Student: The binder covers a patch of surface loops on a bacterial 2-iminobutanoate/2-iminopropanoate deaminase, where exposed backbone lies among hydrophobic and charged side chains.

The target sequence is: MKKTDTKNAPAAIGPYSQAVEANGFLFTSGQIPLSPKTMQIVEGGIEAQTEQVIQNLREVLAESHISFEQTVKTTCYLANIDDFEKFNRIYEKYFTEKPARSCISVKALPENVLCEIDLVATLA

The starting minibinder, 93 residues long, is: GSYDEEENEIRVKQEGDRSRVIAYVPPEDAEAVFKGLRRQAKWNMRYQGLREVDIEIIRREDGRVLVKAHMYVDENGEIHEEIEFFNGFRAPR

Structure prediction before any mutation:
Amino acid sequence: MKKTDTKNAPAAIGPYSQAVEANGFLFTSGQIPLSPKTMQIVEGGIEAQTEQVIQNLREVLAESHISFEQTVKTTCYLANIDDFEKFNRIYEKYFTEKPARSCISVKALPENVLCEIDLVATLA
Amino acid sequence: GSYDEEENEIRVKQEGDRSRVIAYVPPEDAEAVFKGLRRQAKWNMRYQGLREVDIEIIRREDGRVLVKAHMYVDENGEIHEEIEFFNGFRAPR
């Protein structure tokens, strides 16, 4: 199994990888709205944070030479379900192939961020 | 050419039960990057099973160390930090 470690996405500090390739699929860890350059949560609300999460995922996918078009499943976590419509407006610009999706709200997210996304993609 | 200024680089290496994080940054980013790494480490110590980490912030331009931090979780679950600053770099507030 190949483990993803790109400097273009937030560093994985702890017992996990940014992503793992196995059996023709890529499985990512959840991404939160950290800038990989500064390791700071980006400023702005749910829309800015969703953009950063998606850019972090883009960089993880790029390390495997794939794009969002190869995504088969996303799991989306929101701090507040009332953010869903704003979240979705950003999300739908990037996940145009309409992968399977779970989107739920949770009690808390790391560093009190507003959203987190992980995904599974097929490898080309 | 387009040899733009190199972006910040953060490397993580797992060494047994200890993670080592090394960040190569321009000096103007050093405080922010250290604060972010320290905060992420604390979260991961509380909730993700990280037990020990070394963080080094290195000035990209000349390779000199600006910050060394050693962080760990003791047997009571308390987080401890030993932070040293070098080469004229000052503690963040």
């Amino acid at each position: 199994m190949k483990k993803t470690d790109t400097k273009n996405a937030p560093a994985a500090i702890g017992p996990y990888s940014q992503a793992v390739e196995a059996n023709g699929f890529l499985f990512t860890s959840g991404q939160i709205p950290l800038s990989p350059k500064t390791m700071q949560i980006v400023e702005g609300g749910i829309e800015a944070q969703t953009e950063q999460v998606i850019q972090n995922l883009r960089e993880v996918l790029a390390e495997s030479h794939i794009s969002f078009e190869q995504t088969v499943k996303t799991t989306c976590y929101l701090a507040n379900i009332d953010d869903f419509e704003k979240f979705n407006r950003i999300y739908e610009k990037y996940f145009t192939e309409k992968p399977a999706r779970s989107c739920i709200s949770v009690k808390a997210l790391p560093e009190n961020v507003l959203c987190e996304i992980d995904l599974v993609a097929t490898l080309a | 050419g387009s040899y733009d200024e190199e972006e910040n680089e953060i490397r993580v290496k797992q060494e047994g039960d200890r993670s080592r994080v090394i960040a190569y940054v321009p000096p103007e980013d050093a405080e922010a990057v250290f604060k972010g790494l320290r905060r992420q480490a604390k979260w991961n110590m509380r909730y993700q099973g990280l037990r020990e980490v070394d963080i080094e912030i290195i000035r990209r331009e000349d390779g000199r160390v600006l910050v060394k931090a050693h962080m760990y979780v003791d047997e009571n679950g308390e987080i401890h930090e030993e932070i040293e600053f070098f080469n004229g770099f000052r503690a963040p507030r």

How do the two meet?

Tutor: All the structures and binding outcomes we discuss are computed predictions, with nothing measured. The binder's second helix lies across three target segments: A11 to Y16, L34 to I41, and L109 to E111. Its first two strands and nearby loops add contacts, including those with target K7, I13 and K37. Each mutant is made from, and compared with, the best design so far, which we call the incumbent.

Student: What does the replacement D29->E do in the binder's second helix?

Tutor: D29 has no lasting contact with the target, and the mutant is about as likely to bind, by the model. E29 keeps the charge and finds no partner despite its longer reach. The starting design stays.

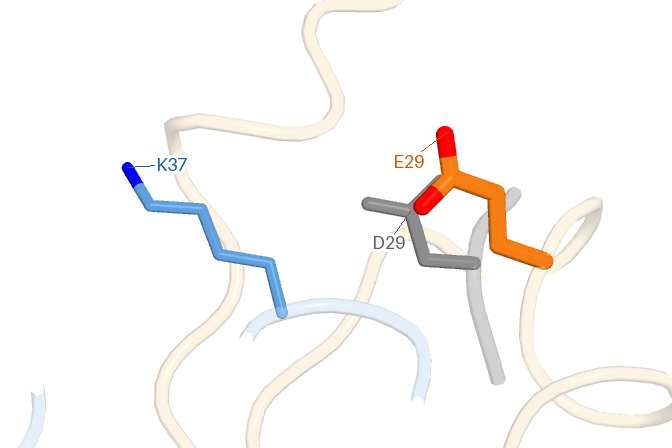
Binder D29->E near target K37, with the old side chain gray, the new one orange and target residues blue. Dashes in these pictures mark polar contacts in a single prediction; the discussion ignores those that don't recur across predictions.

Student: And G36->N, further along that helix?

Tutor: G36 only grazes target M39 and Q40. By the model, this mutant is more likely to bind, and it becomes the incumbent. N36 hydrogen-bonds to the backbone of target T38 and rests against T38, M39 and Q40. Filling that space with a polar side chain probably outweighs the hydrogen bonds lost from binder A32 and Q40. Binder S19 also gains a bond to the backbone of target G14.

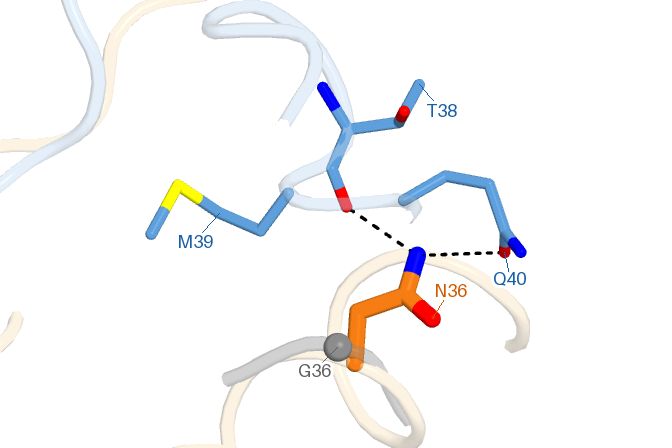
Binder G36->N beside target T38, M39 and Q40.

Student: What about Q40->H, one turn further on the binder?

Tutor: Binder Q40 now makes only glancing contact with target A11, I13, Y16, L34, M39 and E111. The mutant is more likely to bind in the model, so H40 is carried forward. Its ring nestles against target I13, L34 and M39 while hydrogen-bonding to E111, and binder N44 gains a bond to target Y16. A flat ring with polar nitrogens seems to suit a hydrophobic hollow bordered by an acid.

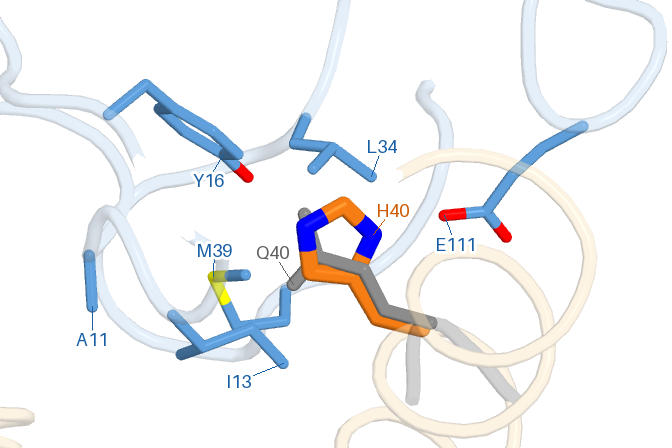
Binder Q40->H among target I13, Y16, L34, M39 and E111.

Student: With H40 in place, what happens with N36->G?

Tutor: Binder N36 bonds to the target's T38 backbone and to its Q40, and lies against M39. The model finds the mutant less likely to bind, so N36 stays. Glycine hardly reaches those residues. Binder A32 regains its backbone bond to target Q40, but that apparently cannot make up for the missing side chain.

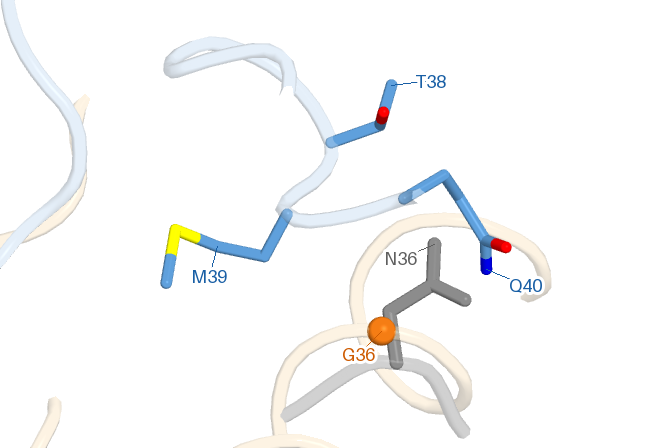
Binder N36->G beside target T38, M39 and Q40.

Student: How does R39->S fare on the same helix?

Tutor: Binder R39 forms a salt bridge with target E111, leans on I41 and hydrogen-bonds to the M39 backbone. With serine, binding is predicted to be less likely, and R39 is kept. S39 holds no steady contact, presumably because it lacks the length and positive charge that let arginine link two target loops.

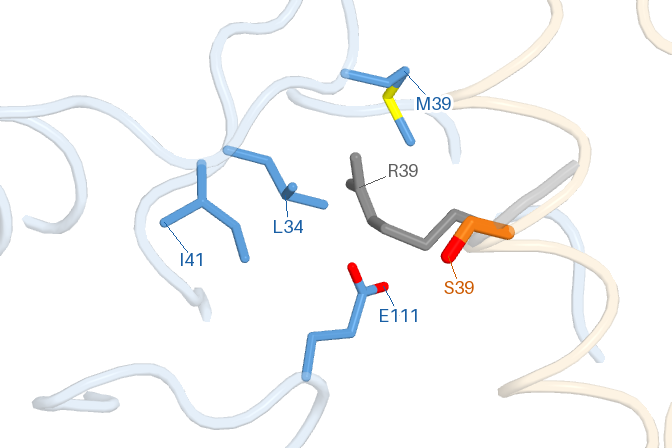
Binder R39->S with target L34, M39, I41 and E111.

Student: What of S19->T, in the binder's second strand?

Tutor: In this incumbent, S19 just brushes target I13. The modelled likelihood of binding is essentially unchanged, so the incumbent stands. T19 brushes the same residue, and its extra methyl group appears to add little.

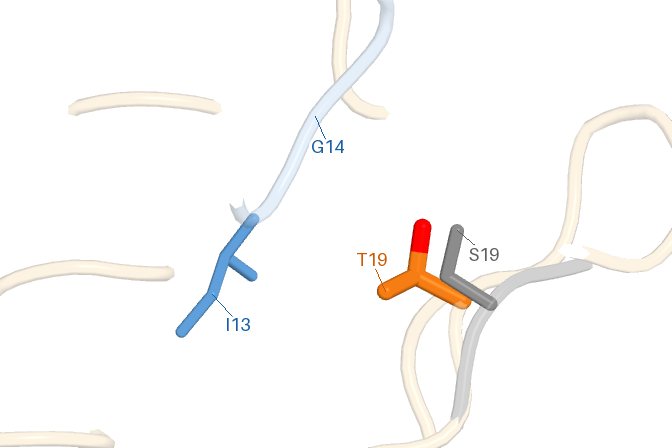
Binder S19->T near target I13 and G14.

Student: Suppose H40->V and A41->F come together in the second helix?

Tutor: Binder H40 touches target I13, L34 and M39 and bonds to E111, while A41 has no stable contact. This mutant is less likely to bind, by the model, and is set aside. V40 retains only target M39, F41 reaches I13, and binder N44 loses its bond to target Y16. Losing histidine's contacts is a plausible cause, though the two replacements cannot be separated here.

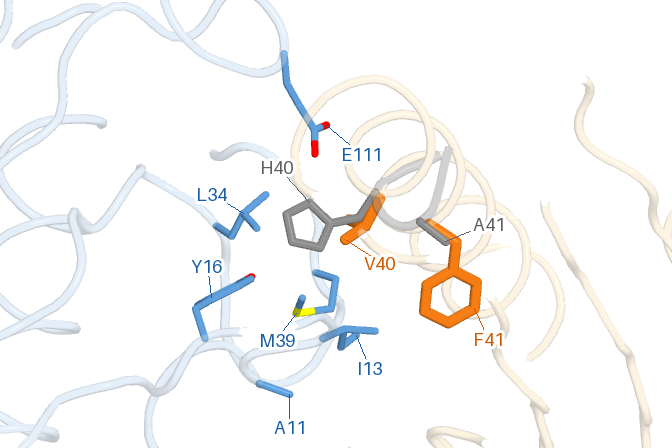
Binder H40->V and A41->F among target I13, Y16, L34, M39 and E111.

Student: What does Q14->N do in the binder's first strand?

Tutor: Q14 has no steady partner on the target. The model rates the mutant more likely to bind, making it the new incumbent. N14 hydrogen-bonds to the backbone of target A12 and G14, and binder S19 recovers a bond to the G14 backbone that lapses when H40 comes in. The same amide on a side chain one carbon shorter seems better placed to meet this loop.

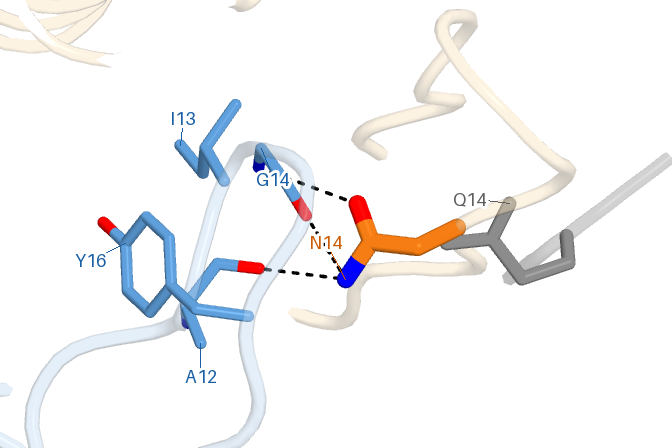
Binder Q14->N beside target A12, I13, G14 and Y16.

Student: And H40->R in the second helix?

Tutor: Here binder H40 sits against target I13, M39 and E111, with a hydrogen bond to the last. Arginine leaves the design less likely to bind, by the model, so histidine remains. R40 makes a salt bridge with target E111 and touches L34 and M39, but gives up I13, while binder R39 loses target I41. Fit in this hollow probably matters more than an added charge pair.

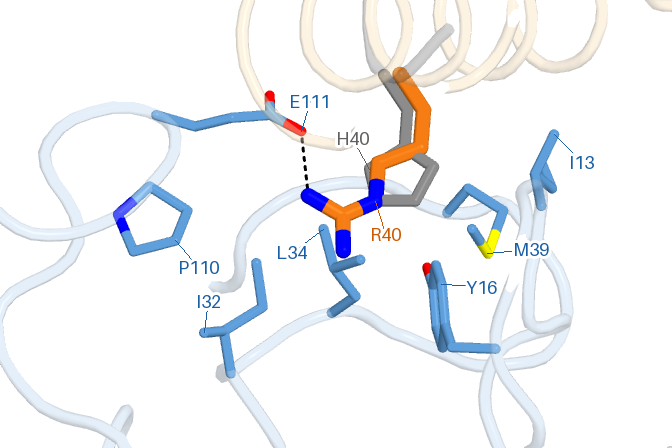
Binder H40->R among target I13, L34, M39 and E111.

Student: How about V21->S in the second strand?

Tutor: Binder V21 rests against target I13. The prediction is that this mutant is less likely to bind, and valine stays. S21 scarcely reaches I13, and the bond from binder S19 to target G14 disappears. Although binder L50 picks up contact with I13, a small polar side chain looks like a poor substitute for valine's hydrophobic surface.

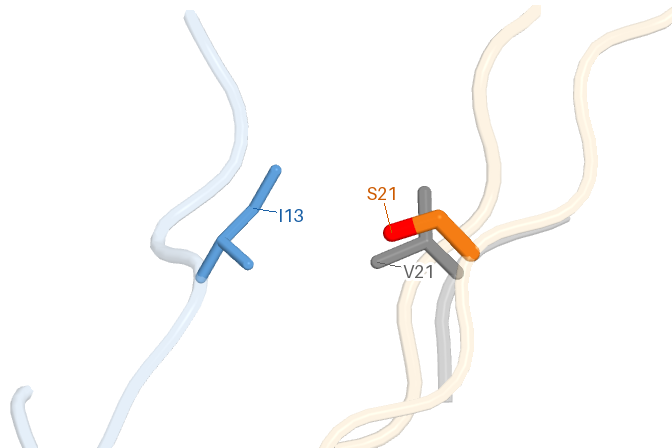
Binder V21->S next to target I13.

Student: What comes of pairing Y3->V in the first helix with N44->H in the second?

Tutor: Binder Y3 has no lasting target contact, whereas N44 hydrogen-bonds to target Y16 and the I13 backbone. By the model, the pair is less likely to bind, and neither replacement is kept. V3 makes no contact either, and H44 lies against Y16 with both bonds gone. That points toward position 44, though this mutant alone cannot settle it.

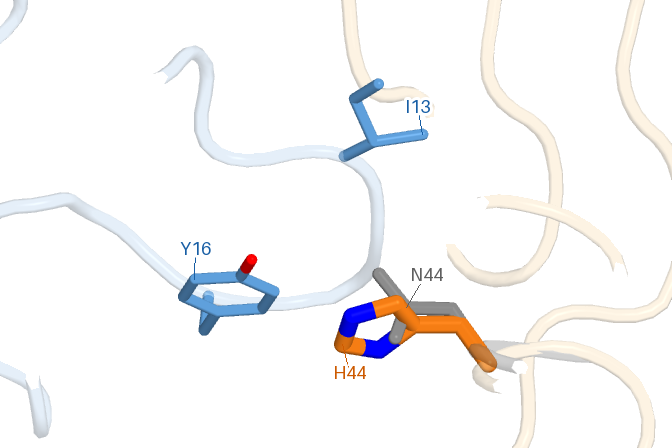
Binder N44->H beside target I13 and Y16.

Student: And H40->W with Q48->V, both in the second helix?

Tutor: Binder H40 contacts target I13 and M39 and bonds to E111, while Q48 skims P15. This combination is computed to be less likely to bind, so the incumbent holds. W40 spreads over target I13, I32, L34, M39 and E111, and V48 meets P15 and Y16. Yet the hydrogen bond to E111 is gone, as is the one from binder N44 to target Y16. Broader contact may not repay those losses, but neither replacement is tested alone.

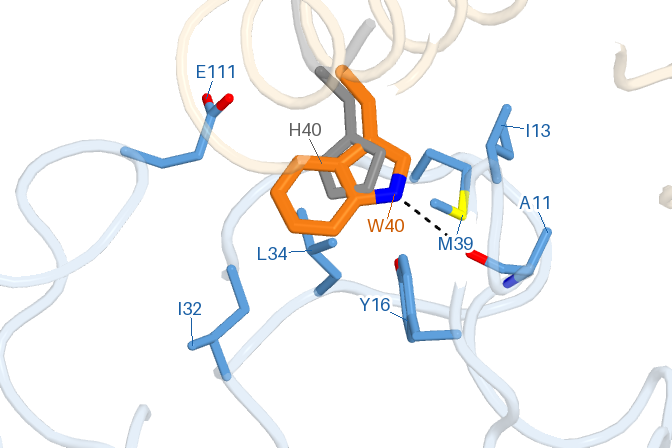
Binder H40->W among target I13, I32, L34, M39 and E111.

Student: What does Y3->V do by itself?

Tutor: Binder Y3 has no steady hold on the target, and the model finds the mutant about equally likely to bind. V3 has none either, and the incumbent is retained. This suggests that N44->H accounts for the setback when the two are paired.

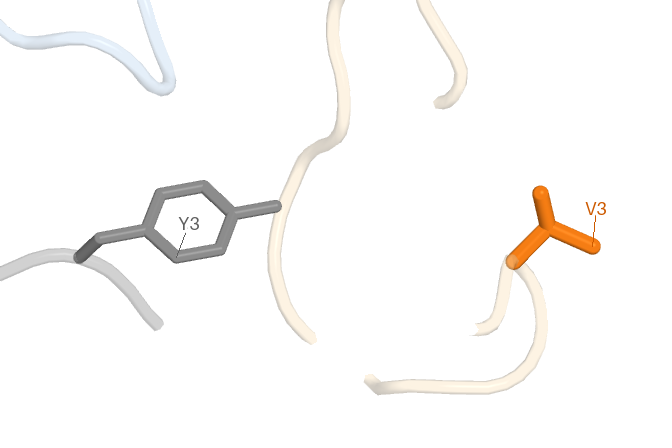
Binder Y3->V, with the old binder laid onto the new pose and no target residue close enough to draw.

Student: What about its neighbour in the first helix, D4->E?

Tutor: Binder D4 also lacks a target partner. Binding is neither more nor less likely, by the model, so D4 stays. E4 does not engage the target, and a new salt bridge between binder E7 and target K37 brings no evident benefit.

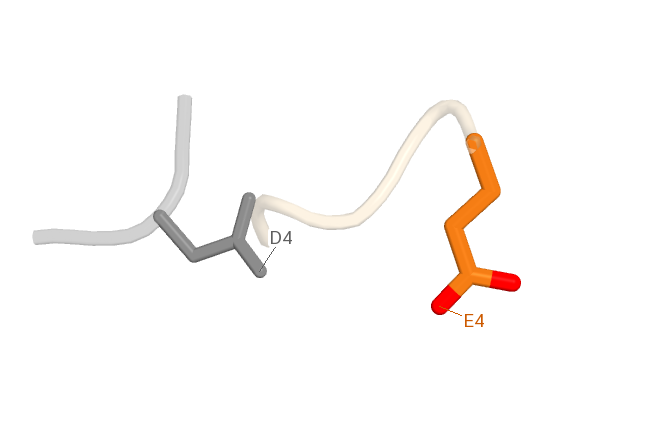
Binder D4->E, with the old binder overlaid on the new pose and no target residue nearby.

Student: And Y3->S?

Tutor: Again, binder Y3 has no target contact to lose. The mutant comes out about as likely to bind in the model and is not adopted. S3 also stays clear of the target, which probably explains why aromatic, branched and small polar side chains fare alike here.

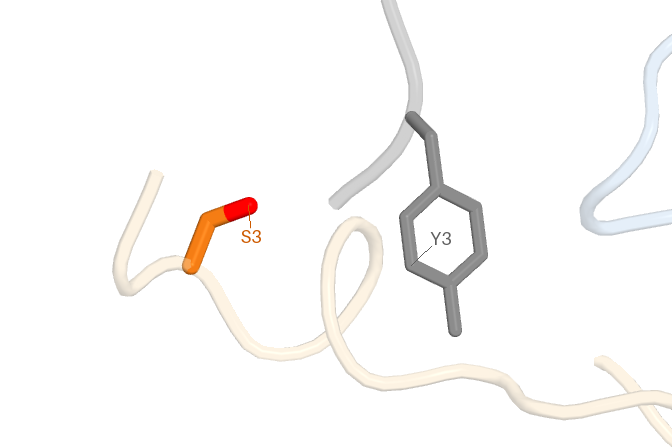
Binder Y3->S, with the old binder superposed on the new pose and no target residue in range.

Student: How does N44->L fare in the second helix?

Tutor: Binder N44 has its hydrogen bonds to target Y16 and the I13 backbone. By the model, the leucine mutant is less likely to bind, so asparagine remains. L44 touches target I13, but its side chain cannot hydrogen-bond, and binder H40 loses its own I13 contact. Taken with the histidine result, this suggests that the site favors a well-placed amide.

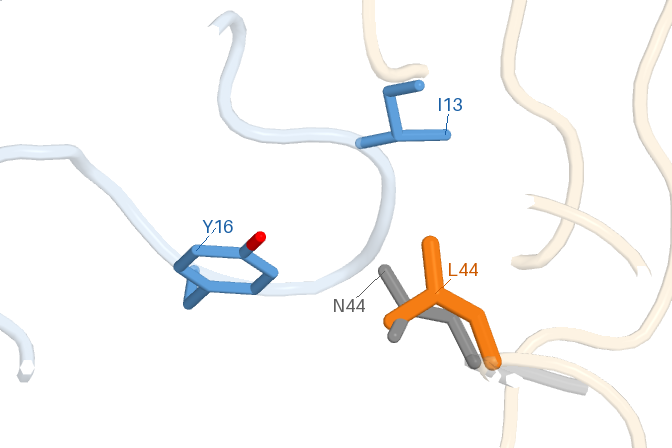
Binder N44->L beside target I13 and Y16.

Student: What happens with G1->S at the binder's tip, together with E5->D in its first helix?

Tutor: G1 faintly touches target Q52, and E5 has no regular contact. The predicted chance of binding stays about level, and the incumbent is unchanged. Neither new residue engages the target. A salt bridge from binder R11 to target D5 drops out, as it does with Y3->V alone, so it appears dispensable.

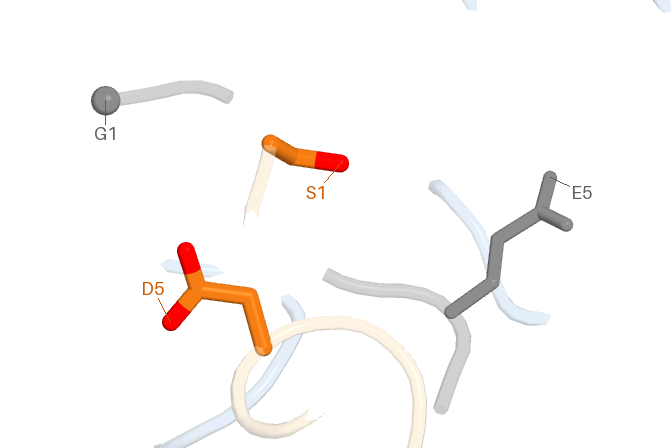
Binder G1->S and E5->D, with the old binder laid onto the new pose and no target residue nearby.

Student: What about V12->A in the first strand with Q48->I in the second helix?

Tutor: Binder V12 lies against target A11 and I13, and Q48 only skims P15. This mutant is more likely to bind, by the model, and takes over as incumbent. Binder A12 lightly brushes target D5, A11, A12 and I13, while I48 settles against target Y16. Binder L50 gains contact with target I13, and binder N8 regains a backbone bond to target K37. Hydrophobic contact with the tyrosine may help, or alanine may let the strand settle, but neither replacement can be credited alone.

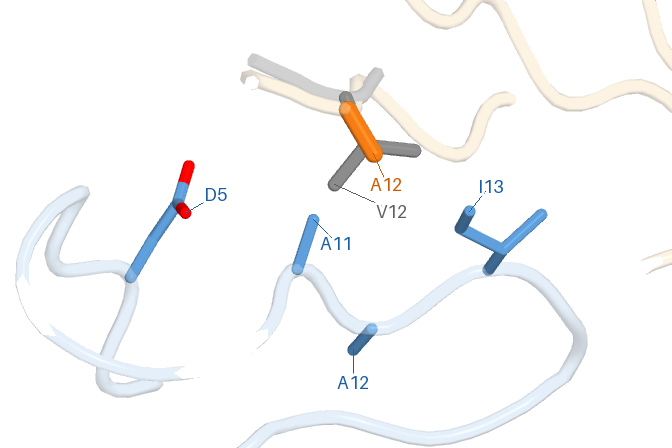
Binder V12->A near target D5, A11, A12 and I13.

Student: Which design is best overall?

Tutor: That incumbent, which carries V12->A, Q14->N, G36->N, Q40->H and Q48->I. By the model, it is far more likely to bind than the starting design, and its interface is predicted with confidence.

Its sequence is: GSYDEEENEIRAKNEGDRSRVIAYVPPEDAEAVFKNLRRHAKWNMRYIGLREVDIEIIRREDGRVLVKAHMYVDENGEIHEEIEFFNGFRAPR

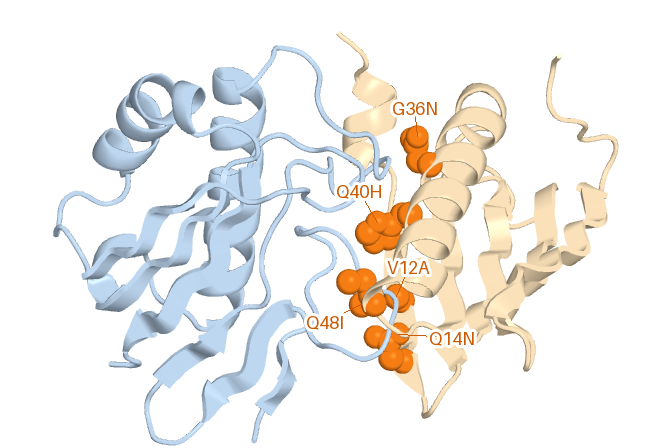
The whole final complex, with the target pale blue, the binder pale orange and side chains that differ from the start as orange spheres.

Student: So what does this target want from a binder?

Tutor: The predictions favor short amides that hydrogen-bond to its exposed loop backbone: binder N14 to target A12 and G14, N36 to target T38, and N44 to target I13. At binder position 40 they favor histidine, which combines contact with target I13 and M39 with a hydrogen bond to E111. Beside it, binder R39 supplies the reach and charge to bridge target M39 and E111.

Hydrophobic side chains surround these polar anchors. Binder V21 against target I13 has direct support, while I48 against target Y16 is favored only as a pair with binder A12. Binder L37, W43 and L50 also make contact, though no replacement tests them.

The predictions argue against shrinking binder positions 21, 36 or 39, swapping N44 for histidine or leucine, or putting arginine at 40. Valine and tryptophan at 40 look unpromising too, although each comes with a second replacement. Changes away from the interface, in the first helix or at position 29, make little predicted difference.